# Mutating a minibinder against a ToxN/AbiQ family toxin

The surface covered by the binder comprised three neighboring parts of the target: a strand near the N terminus with the loop leading into it, a largely nonpolar loop, and one face of a helix. The target was a type III toxin-antitoxin system toxin of the ToxN/AbiQ family, from Bacillota, and the binder was a helical protein of 65 residues. All structures were computed rather than measured, so every effect on binding is a prediction.

Target sequence: MEYIAEIHSLSAKFFTDYPHSQYPEIAVKKNRPYSCLLIEYMDDLFICIPFRSHIRHPHAYHFKSSARSQRSQSGLDYTKSILIKDNAYIDATVPALVDQDEYKETMVNLPRIVQEVFSYISDYRDDLNEVRKLHPREWQRRYGRSTLPYFESFLRNTSASE

Starting binder sequence: MDERLKLLLKMMSVLIEGFSEEQQKEFIDKLIELVKDGKSFREIHKTMTKLWNKLRKNNEDYKKR

This is the structural model for those sequences.
Amino acid sequence: MEYIAEIHSLSAKFFTDYPHSQYPEIAVKKNRPYSCLLIEYMDDLFICIPFRSHIRHPHAYHFKSSARSQRSQSGLDYTKSILIKDNAYIDATVPALVDQDEYKETMVNLPRIVQEVFSYISDYRDDLNEVRKLHPREWQRRYGRSTLPYFESFLRNTSASE
Amino acid sequence: MDERLKLLLKMMSVLIEGFSEEQQKEFIDKLIELVKDGKSFREIHKTMTKLWNKLRKNNEDYKKR
Repeated sequence: MEYIAEIHSLSAKFFTDYPHSQYPEIAVKKNRPYSCLLIEYMDDLFICIPFRSHIRHPHAYHFKSSARSQRSQSGLDYTKSILIKDNAYIDATVPALVDQDEYKETMVNLPRIVQEVFSYISDYRDDLNEVRKLHPREWQRRYGRSTLPYFESFLRNTSASE
Repeated sequence: MDERLKLLLKMMSVLIEGFSEEQQKEFIDKLIELVKDGKSFREIHKTMTKLWNKLRKNNEDYKKR
């Protein structure tokens, strides 16, 4: 299937509803837009994957096409993904500004990025729903600095109500 | 309007670097059309991404000949 993705900034309304004081893993970028790759995940639910630097873990797409991006350890950080259903959280007034070489690399590698972030989120859903037993140290390593716990109400499986 | 076109051209032009003059013209003409039609950024990006993938795939098929 063809993947359709967008690059947007998160709106001021998002940060009003998700303040850093209550959501410390959602970074606050003073004087800069919070630029994300937006991917449709399921009905009305979108994944917003932030462009970040200094990513020092493997749960990300690390940009490889320029020496500058590699030196800054820049990438799309799957652990900091934000899940939204409300279009008011997207600032659609202007295109998000990202480096052109990072934009091109994102678009060229979109199928891989989608597969990797879907796998990360799918693993979180399985671990949240106890489909597999994860050692607490491994849980901390994978999700301890992740934003996904903030959105677990969107991710819980309701089929196990019995 | 002109500002939106400038930003979109600046962002998306990197996708068509190295494409033929005909392909670049097709891409740019379509972008201008969508902006003049007042399409949203989301609709423009979606449409232009589909066109880019088509042109990119044609280039891959040409290389295989």

At the start, binder helix 1 lay against P95 in the target's loop and Q100, Y103, K104 and M107 in its helix. Binder helix 3 stretched from target I4, E6 and H8 across to M107 and V108. Each mutant was made from the best design so far and compared with it.

## 1. K10→Q + V14→L + R42→H

Predicted affinity decreased sharply with K10→Q + V14→L + R42→H. In helix 1, K10 had hydrogen-bonded to target Q100 through a backbone contact, and V14 had rested against Q100 and K104. In helix 3, R42 had made a salt bridge with target E6 and a hydrogen bond to N87, which a shorter, mostly neutral histidine would struggle to reproduce. The mutant could not be placed reliably, and no single mutation could be blamed.

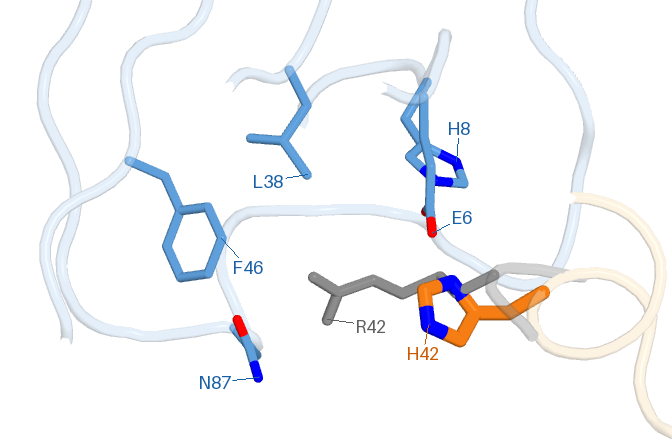
R42→H near target E6, H8 and N87, with the old side chain gray, the new one orange and target residues blue. Each close-up shows one of several predicted models, with close polar atoms joined by dashes; only those that persist from model to model count as bonds in the text.

## 2. L7→I + K10→L + R56→K

The mutant L7→I + K10→L + R56→K was far inferior by the score, and its position on the target was uncertain. Binder L7 had touched target P95, K10 had bonded to Q100, and R56 had only grazed M107 and V108. Isoleucine branches near the backbone and leucine removes a charge, so either might have disturbed how helix 1 sat.

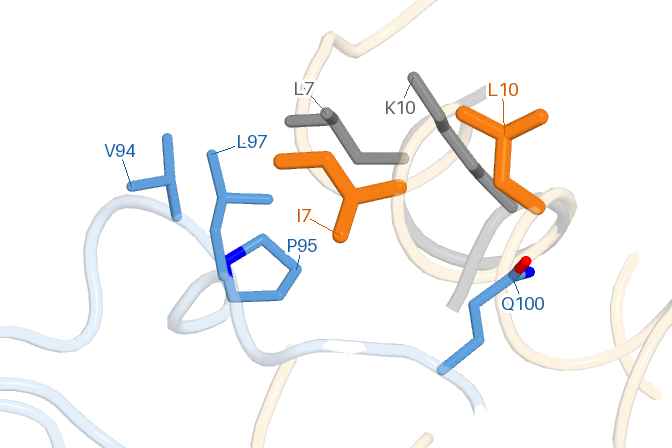
L7→I + K10→L near target P95, L97 and Q100, overlaid on the earlier design's pose.

## 3. H45→Q

H45→Q increased predicted affinity and was carried forward. The histidine, in helix 3, had hydrogen-bonded to target Y103 and the A5 backbone while touching M107. Glutamine instead lay along the strand, against target E6 and I7, and bonded to the I7 backbone. Its flexible amide probably suited the exposed backbone groups better than a rigid ring did. Binder N53 also reached target E2, while L15 lost K104.

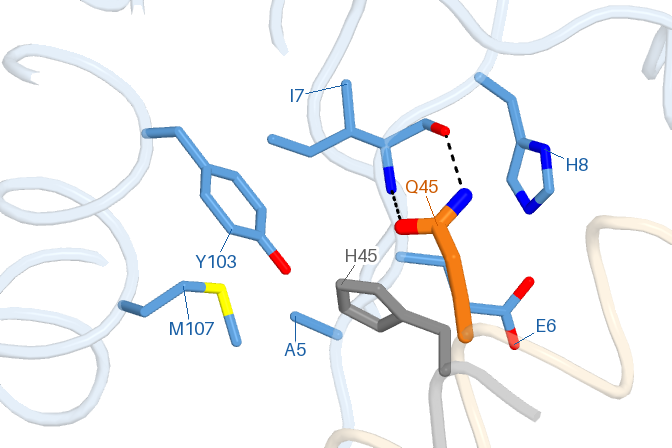
H45→Q among target A5, E6, I7, Y103 and M107.

## 4. F41→M + K46→R + T47→E

F41→M + K46→R + T47→E, all in helix 3, was superior by the score and became the best design so far. M41 kept the phenylalanine's contacts with target H8, A92 and P95 and added V94. R46 still lay against target I4 and E6, but formed a salt bridge with E6 that lysine had not. Position 47 made no lasting contact either way, and binder M12 gained target Y103. The added charge pair and flexible methionine were both plausible contributors.

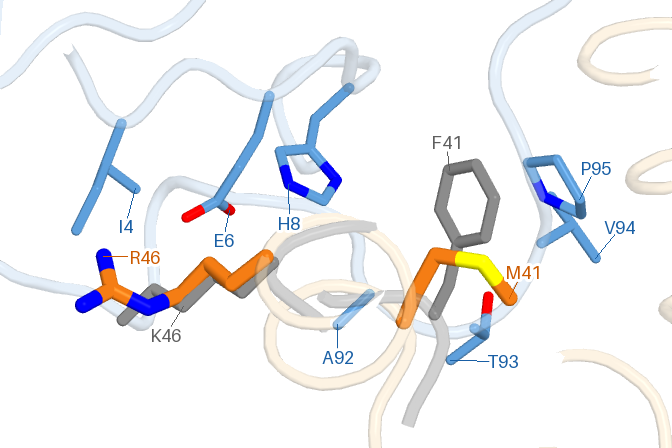
F41→M + K46→R with target I4, E6, H8 and A92 to P95.

## 5. R46→H

With R46→H, predicted affinity decreased. Histidine still touched target I4 but lost both the packing and the salt bridge with E6. New contacts from binder R42 to target L38 and from N53 to the Y3 backbone did not compensate. This suggested that position 46 benefited from a long, positive side chain.

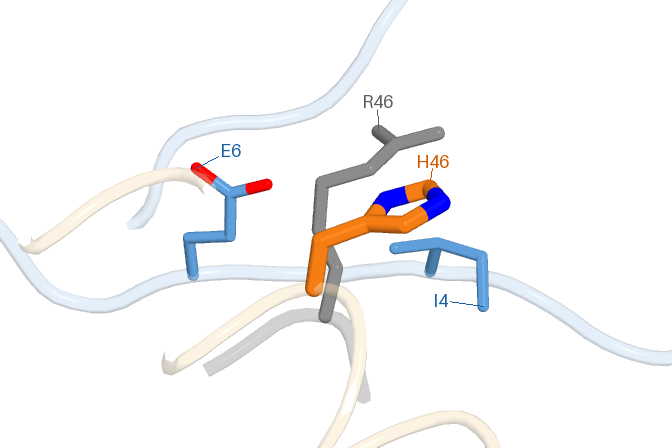
R46→H beside target I4 and E6.

## 6. Q45→E + N53→L + R56→H

Q45→E + N53→L + R56→H proved inferior by the score. E45 kept the bond to the target I7 backbone and added one to H8, but brought a negative charge close to E6. Binder L53 touched target L110 instead of E2, and H56 settled against V108. Meanwhile, binder M41 lost target A92, V94 and P95. Charge repulsion and the loosened hold on the loop may have outweighed the gains.

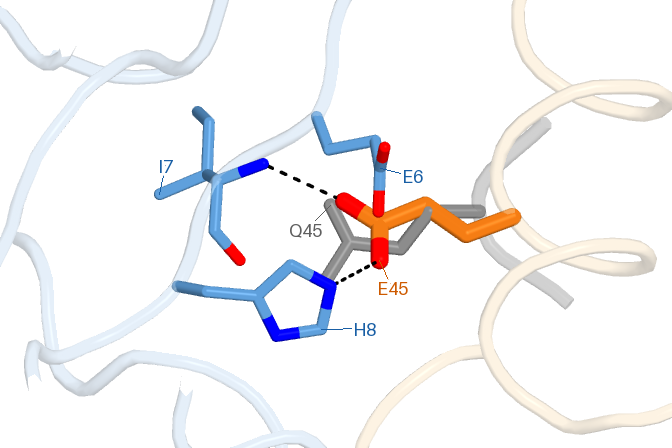
Q45→E next to target E6, I7 and H8.

## 7. M12→Q + S13→G + W52→F

Predicted affinity was essentially unchanged by M12→Q + S13→G + W52→F, which was not kept. In helix 1, Q12 replaced packing against target Y103 with a hydrogen bond, and G13 gave up a faint contact with Q100. In helix 3, the smaller F52 retained target M107 but not V108, whose backbone now bonded to binder R56. Gains and losses may have cancelled.

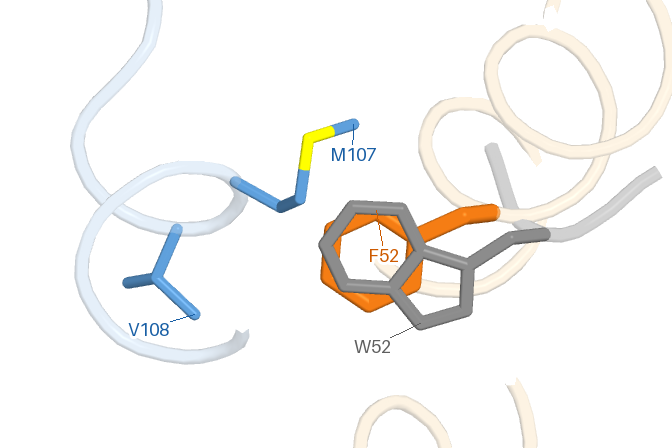
W52→F beside target M107 and V108.

## 8. L15→M

L15→M decreased predicted affinity. Methionine preserved the leucine's contacts with target Y103 and M107 and added K104, so the contacts did not explain the decline. Compact leucine may have fitted between the helices with less loss of side-chain freedom.

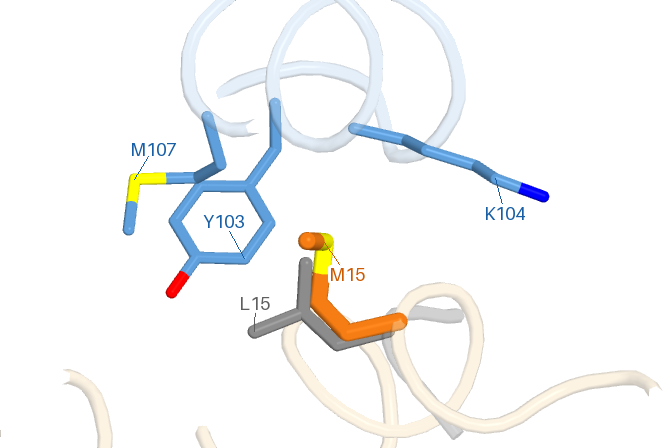
L15→M facing target Y103, K104 and M107.

## 9. L8→F + M12→Q + W52→F

The combination L8→F + M12→Q + W52→F was superior by the score, and all three mutations were retained. Binder F8 lay against target P95, as leucine had. Q12 both hydrogen-bonded to target Y103 and packed against it, while F52 held M107 alone. Binder R4, L15 and R42 gained target V94, K104 and I90, respectively, although L7, K10 and V14 each lost a contact.

Aromatic rings stack well on proline, making F8 a plausible source of the gain. However, mutant 7, which shared the other two mutations, also carried S13→G, so the effect of F8 was not isolated.

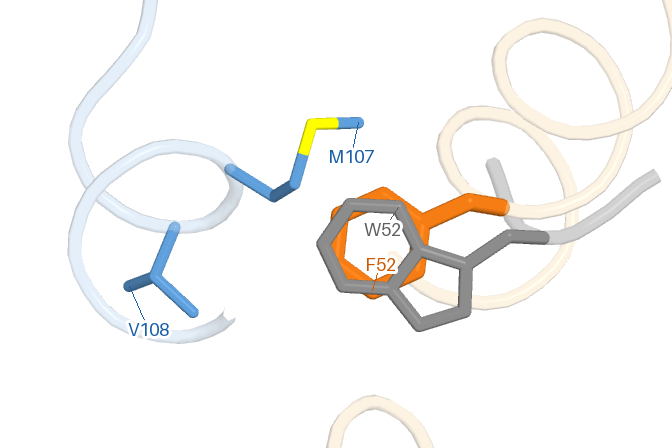
W52→F with target M107 and V108.

## 10. R4→E + Q12→S + R42→L

A large decrease in predicted affinity followed R4→E + Q12→S + R42→L, and no dependable complex emerged. Binder R4 had touched target V94 and bonded to the P95 backbone, a bond glutamate cannot donate. Serine was probably too short to replace Q12 at target Y103. Leucine offered neither of the polar links from R42 to target E6 and N87. Any of these could have mattered.

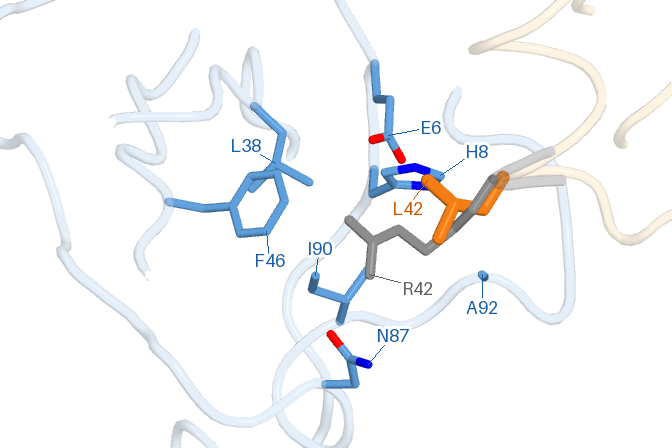
R42→L near target E6, H8 and N87, superposed on the earlier design's pose.

## 11. R42→K

On its own, R42→K was far inferior by the score, leaving the binding mode unresolved. The arginine had lain against target E6, H8, I90 and A92, pairing with E6 and hydrogen-bonding to N87. Lysine kept the charge, so charge alone was evidently insufficient. The site probably needed the flat guanidinium group, which can donate hydrogen bonds in several directions at once.

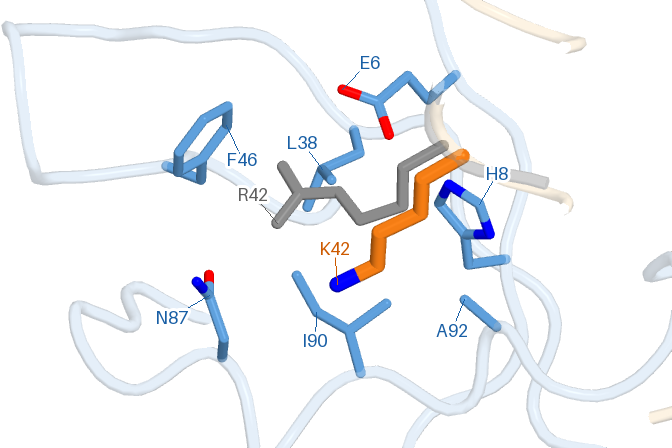
R42→K near target E6, N87 and I90, shown in the earlier design's pose.

## 12. F8→Y + M11→W + R42→N

Predicted affinity decreased steeply for F8→Y + M11→W + R42→N, whose placement was unreliable. Tyrosine added a hydroxyl to the ring that had met target P95, and tryptophan added bulk where M11 had fitted against L97 and Y103. Asparagine was short and uncharged. Given mutant 11, losing R42 could have sufficed, so little could be concluded about the other mutations.

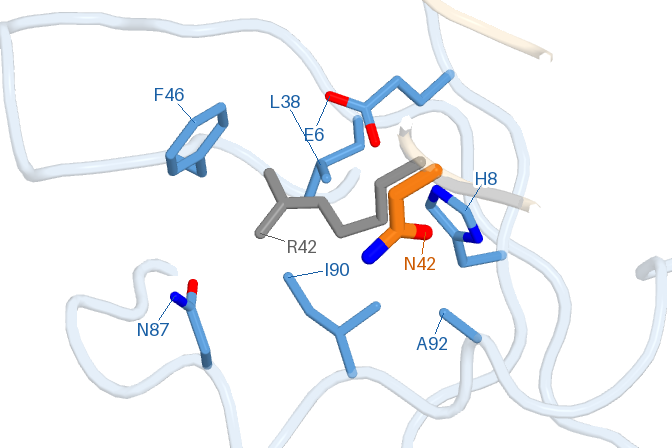
R42→N near target E6, H8 and N87, laid over the earlier design's pose.

## 13. Q12→M + R42→F + R46→K

Q12→M + R42→F + R46→K was markedly inferior by the score and gave no trustworthy model of the complex. It removed both arginines that had paired with target E6, along with the amide that had bonded to Y103. M12 and K46 had been tolerated in earlier designs, making the nonpolar ring at position 42 the likeliest cause.

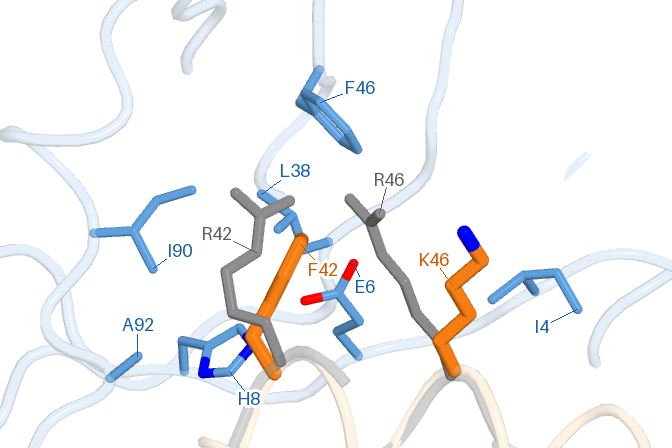
R42→F + R46→K near target I4, E6 and H8, overlaid on the earlier design's pose.

## 14. M11→Q + M41→Y + Y62→E

M11→Q + M41→Y + Y62→E decreased predicted affinity. Q11 stayed against target L97 and Y103 and added bonds to the A96 and V98 backbones. Y41 kept target P95 and exchanged A92 for T93 and V94, while position 62 remained off the interface. Binder Q12, V14 and L15 each lost a packing contact with the target helix, although V14 gained Y103. The new bonds may not have repaid the cost of burying a polar amide.

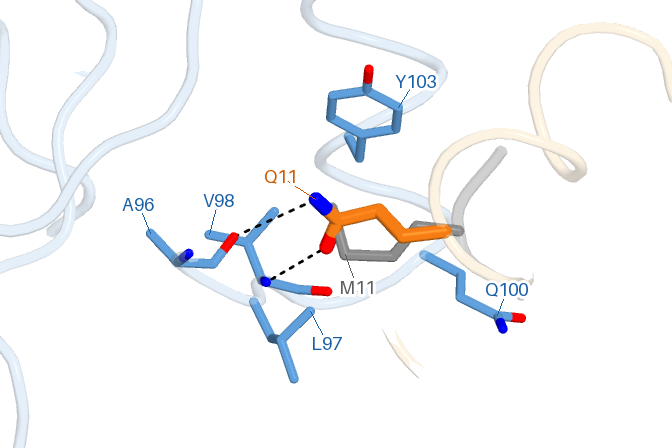
M11→Q among target A96, L97, V98 and Y103.

## 15. L9→R

L9→R caused a large decrease in predicted affinity, and the mutant could not be positioned with confidence. This helix 1 leucine had made no persistent target contact, so the interface offered no explanation. It may have supported the binder's own fold, which a charged replacement could disrupt.

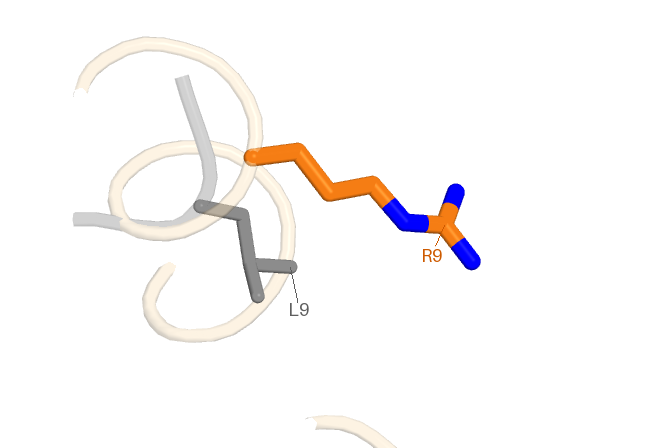
L9→R in the earlier design's pose, with no target residue close enough to draw.

## 16. L15→E + K50→Y + F52→Q

By the score, L15→E + K50→Y + F52→Q was greatly inferior, with no clear binding arrangement. Binder L15 had covered target Y103, K104 and M107, F52 had also touched M107, and K50 had rested on I4. Making both nonpolar partners of M107 polar probably weakened that patch, although the tyrosine's role could not be separated.

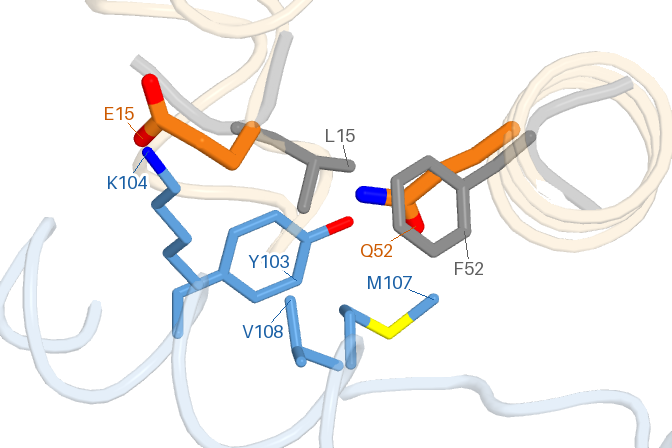
L15→E + F52→Q near target Y103, M107 and V108, superposed on the earlier design's pose.

## 17. L15→I + R42→M + K50→T

For L15→I + R42→M + K50→T, predicted affinity decreased greatly and the docking was uncertain. Isoleucine changed the shape presented to target Y103 and M107, and threonine shortened the side chain that had reached I4. Methionine resembled the arginine's nonpolar stem but could not bond likewise to target E6 and N87, a loss that may have been enough by itself.

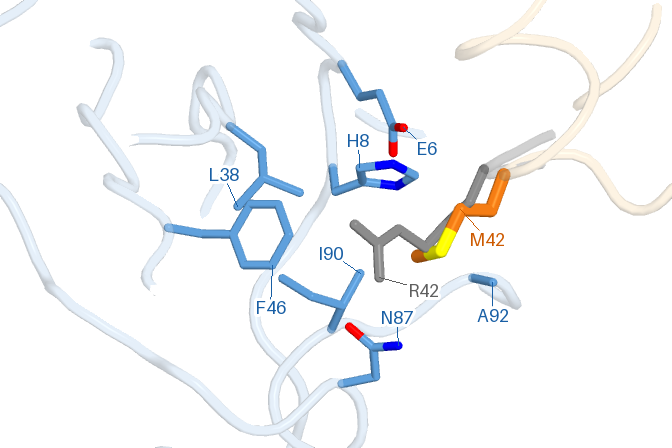
R42→M near target E6, H8, N87 and I90.

## 18. N59→Y

N59→Y was about level by the score and was not adopted. Neither side chain at this position, late in helix 3, made sustained contact with the target, so the aromatic ring apparently had nothing there to engage.

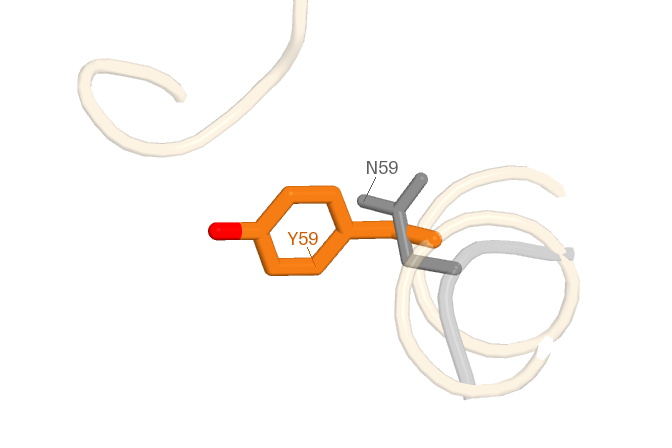
N59→Y, with no target residue near enough to be shown.

## The final design and what the target favored

The best design overall was mutant 9, carrying L8→F + M12→Q + F41→M + H45→Q + K46→R + T47→E + W52→F. Its predicted affinity was far higher than that of the starting binder, and its interface was modeled with confidence.

Final binder sequence: MDERLKLFLKMQSVLIEGFSEEQQKEFIDKLIELVKDGKSMREIQREMTKLFNKLRKNNEDYKKR

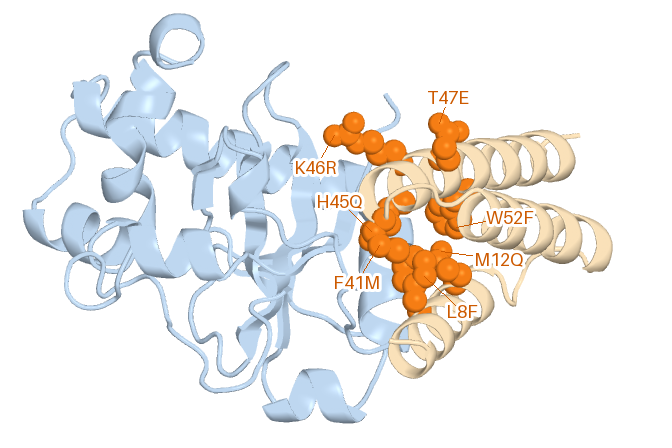
The final complex, with the target pale blue, the binder pale orange and side chains that differ from the start as orange spheres.

The predictions most clearly favored arginine at binder position 42, linking target E6 and N87. Every mutant lacking it fared far worse, including the lone change to lysine. Along the same target strand, they favored a neutral glutamine at 45 for the I7 backbone and a second arginine at 46 for E6.

Elsewhere, the favored contacts were mainly nonpolar: binder F8 and M41 on target P95, M11 on L97 and Y103, and L15 and F52 around M107, with Q12 hydrogen-bonding to Y103. Of these, only leucine at 15 was supported by a single mutation, being preferred to methionine.

The predictions argued against histidine at 45 or 46 and against arginine at 9, even though that position made no steady target contact. Less directly, they disfavored a negative charge beside target E6 and polar replacements at binder positions 11, 15 and 52.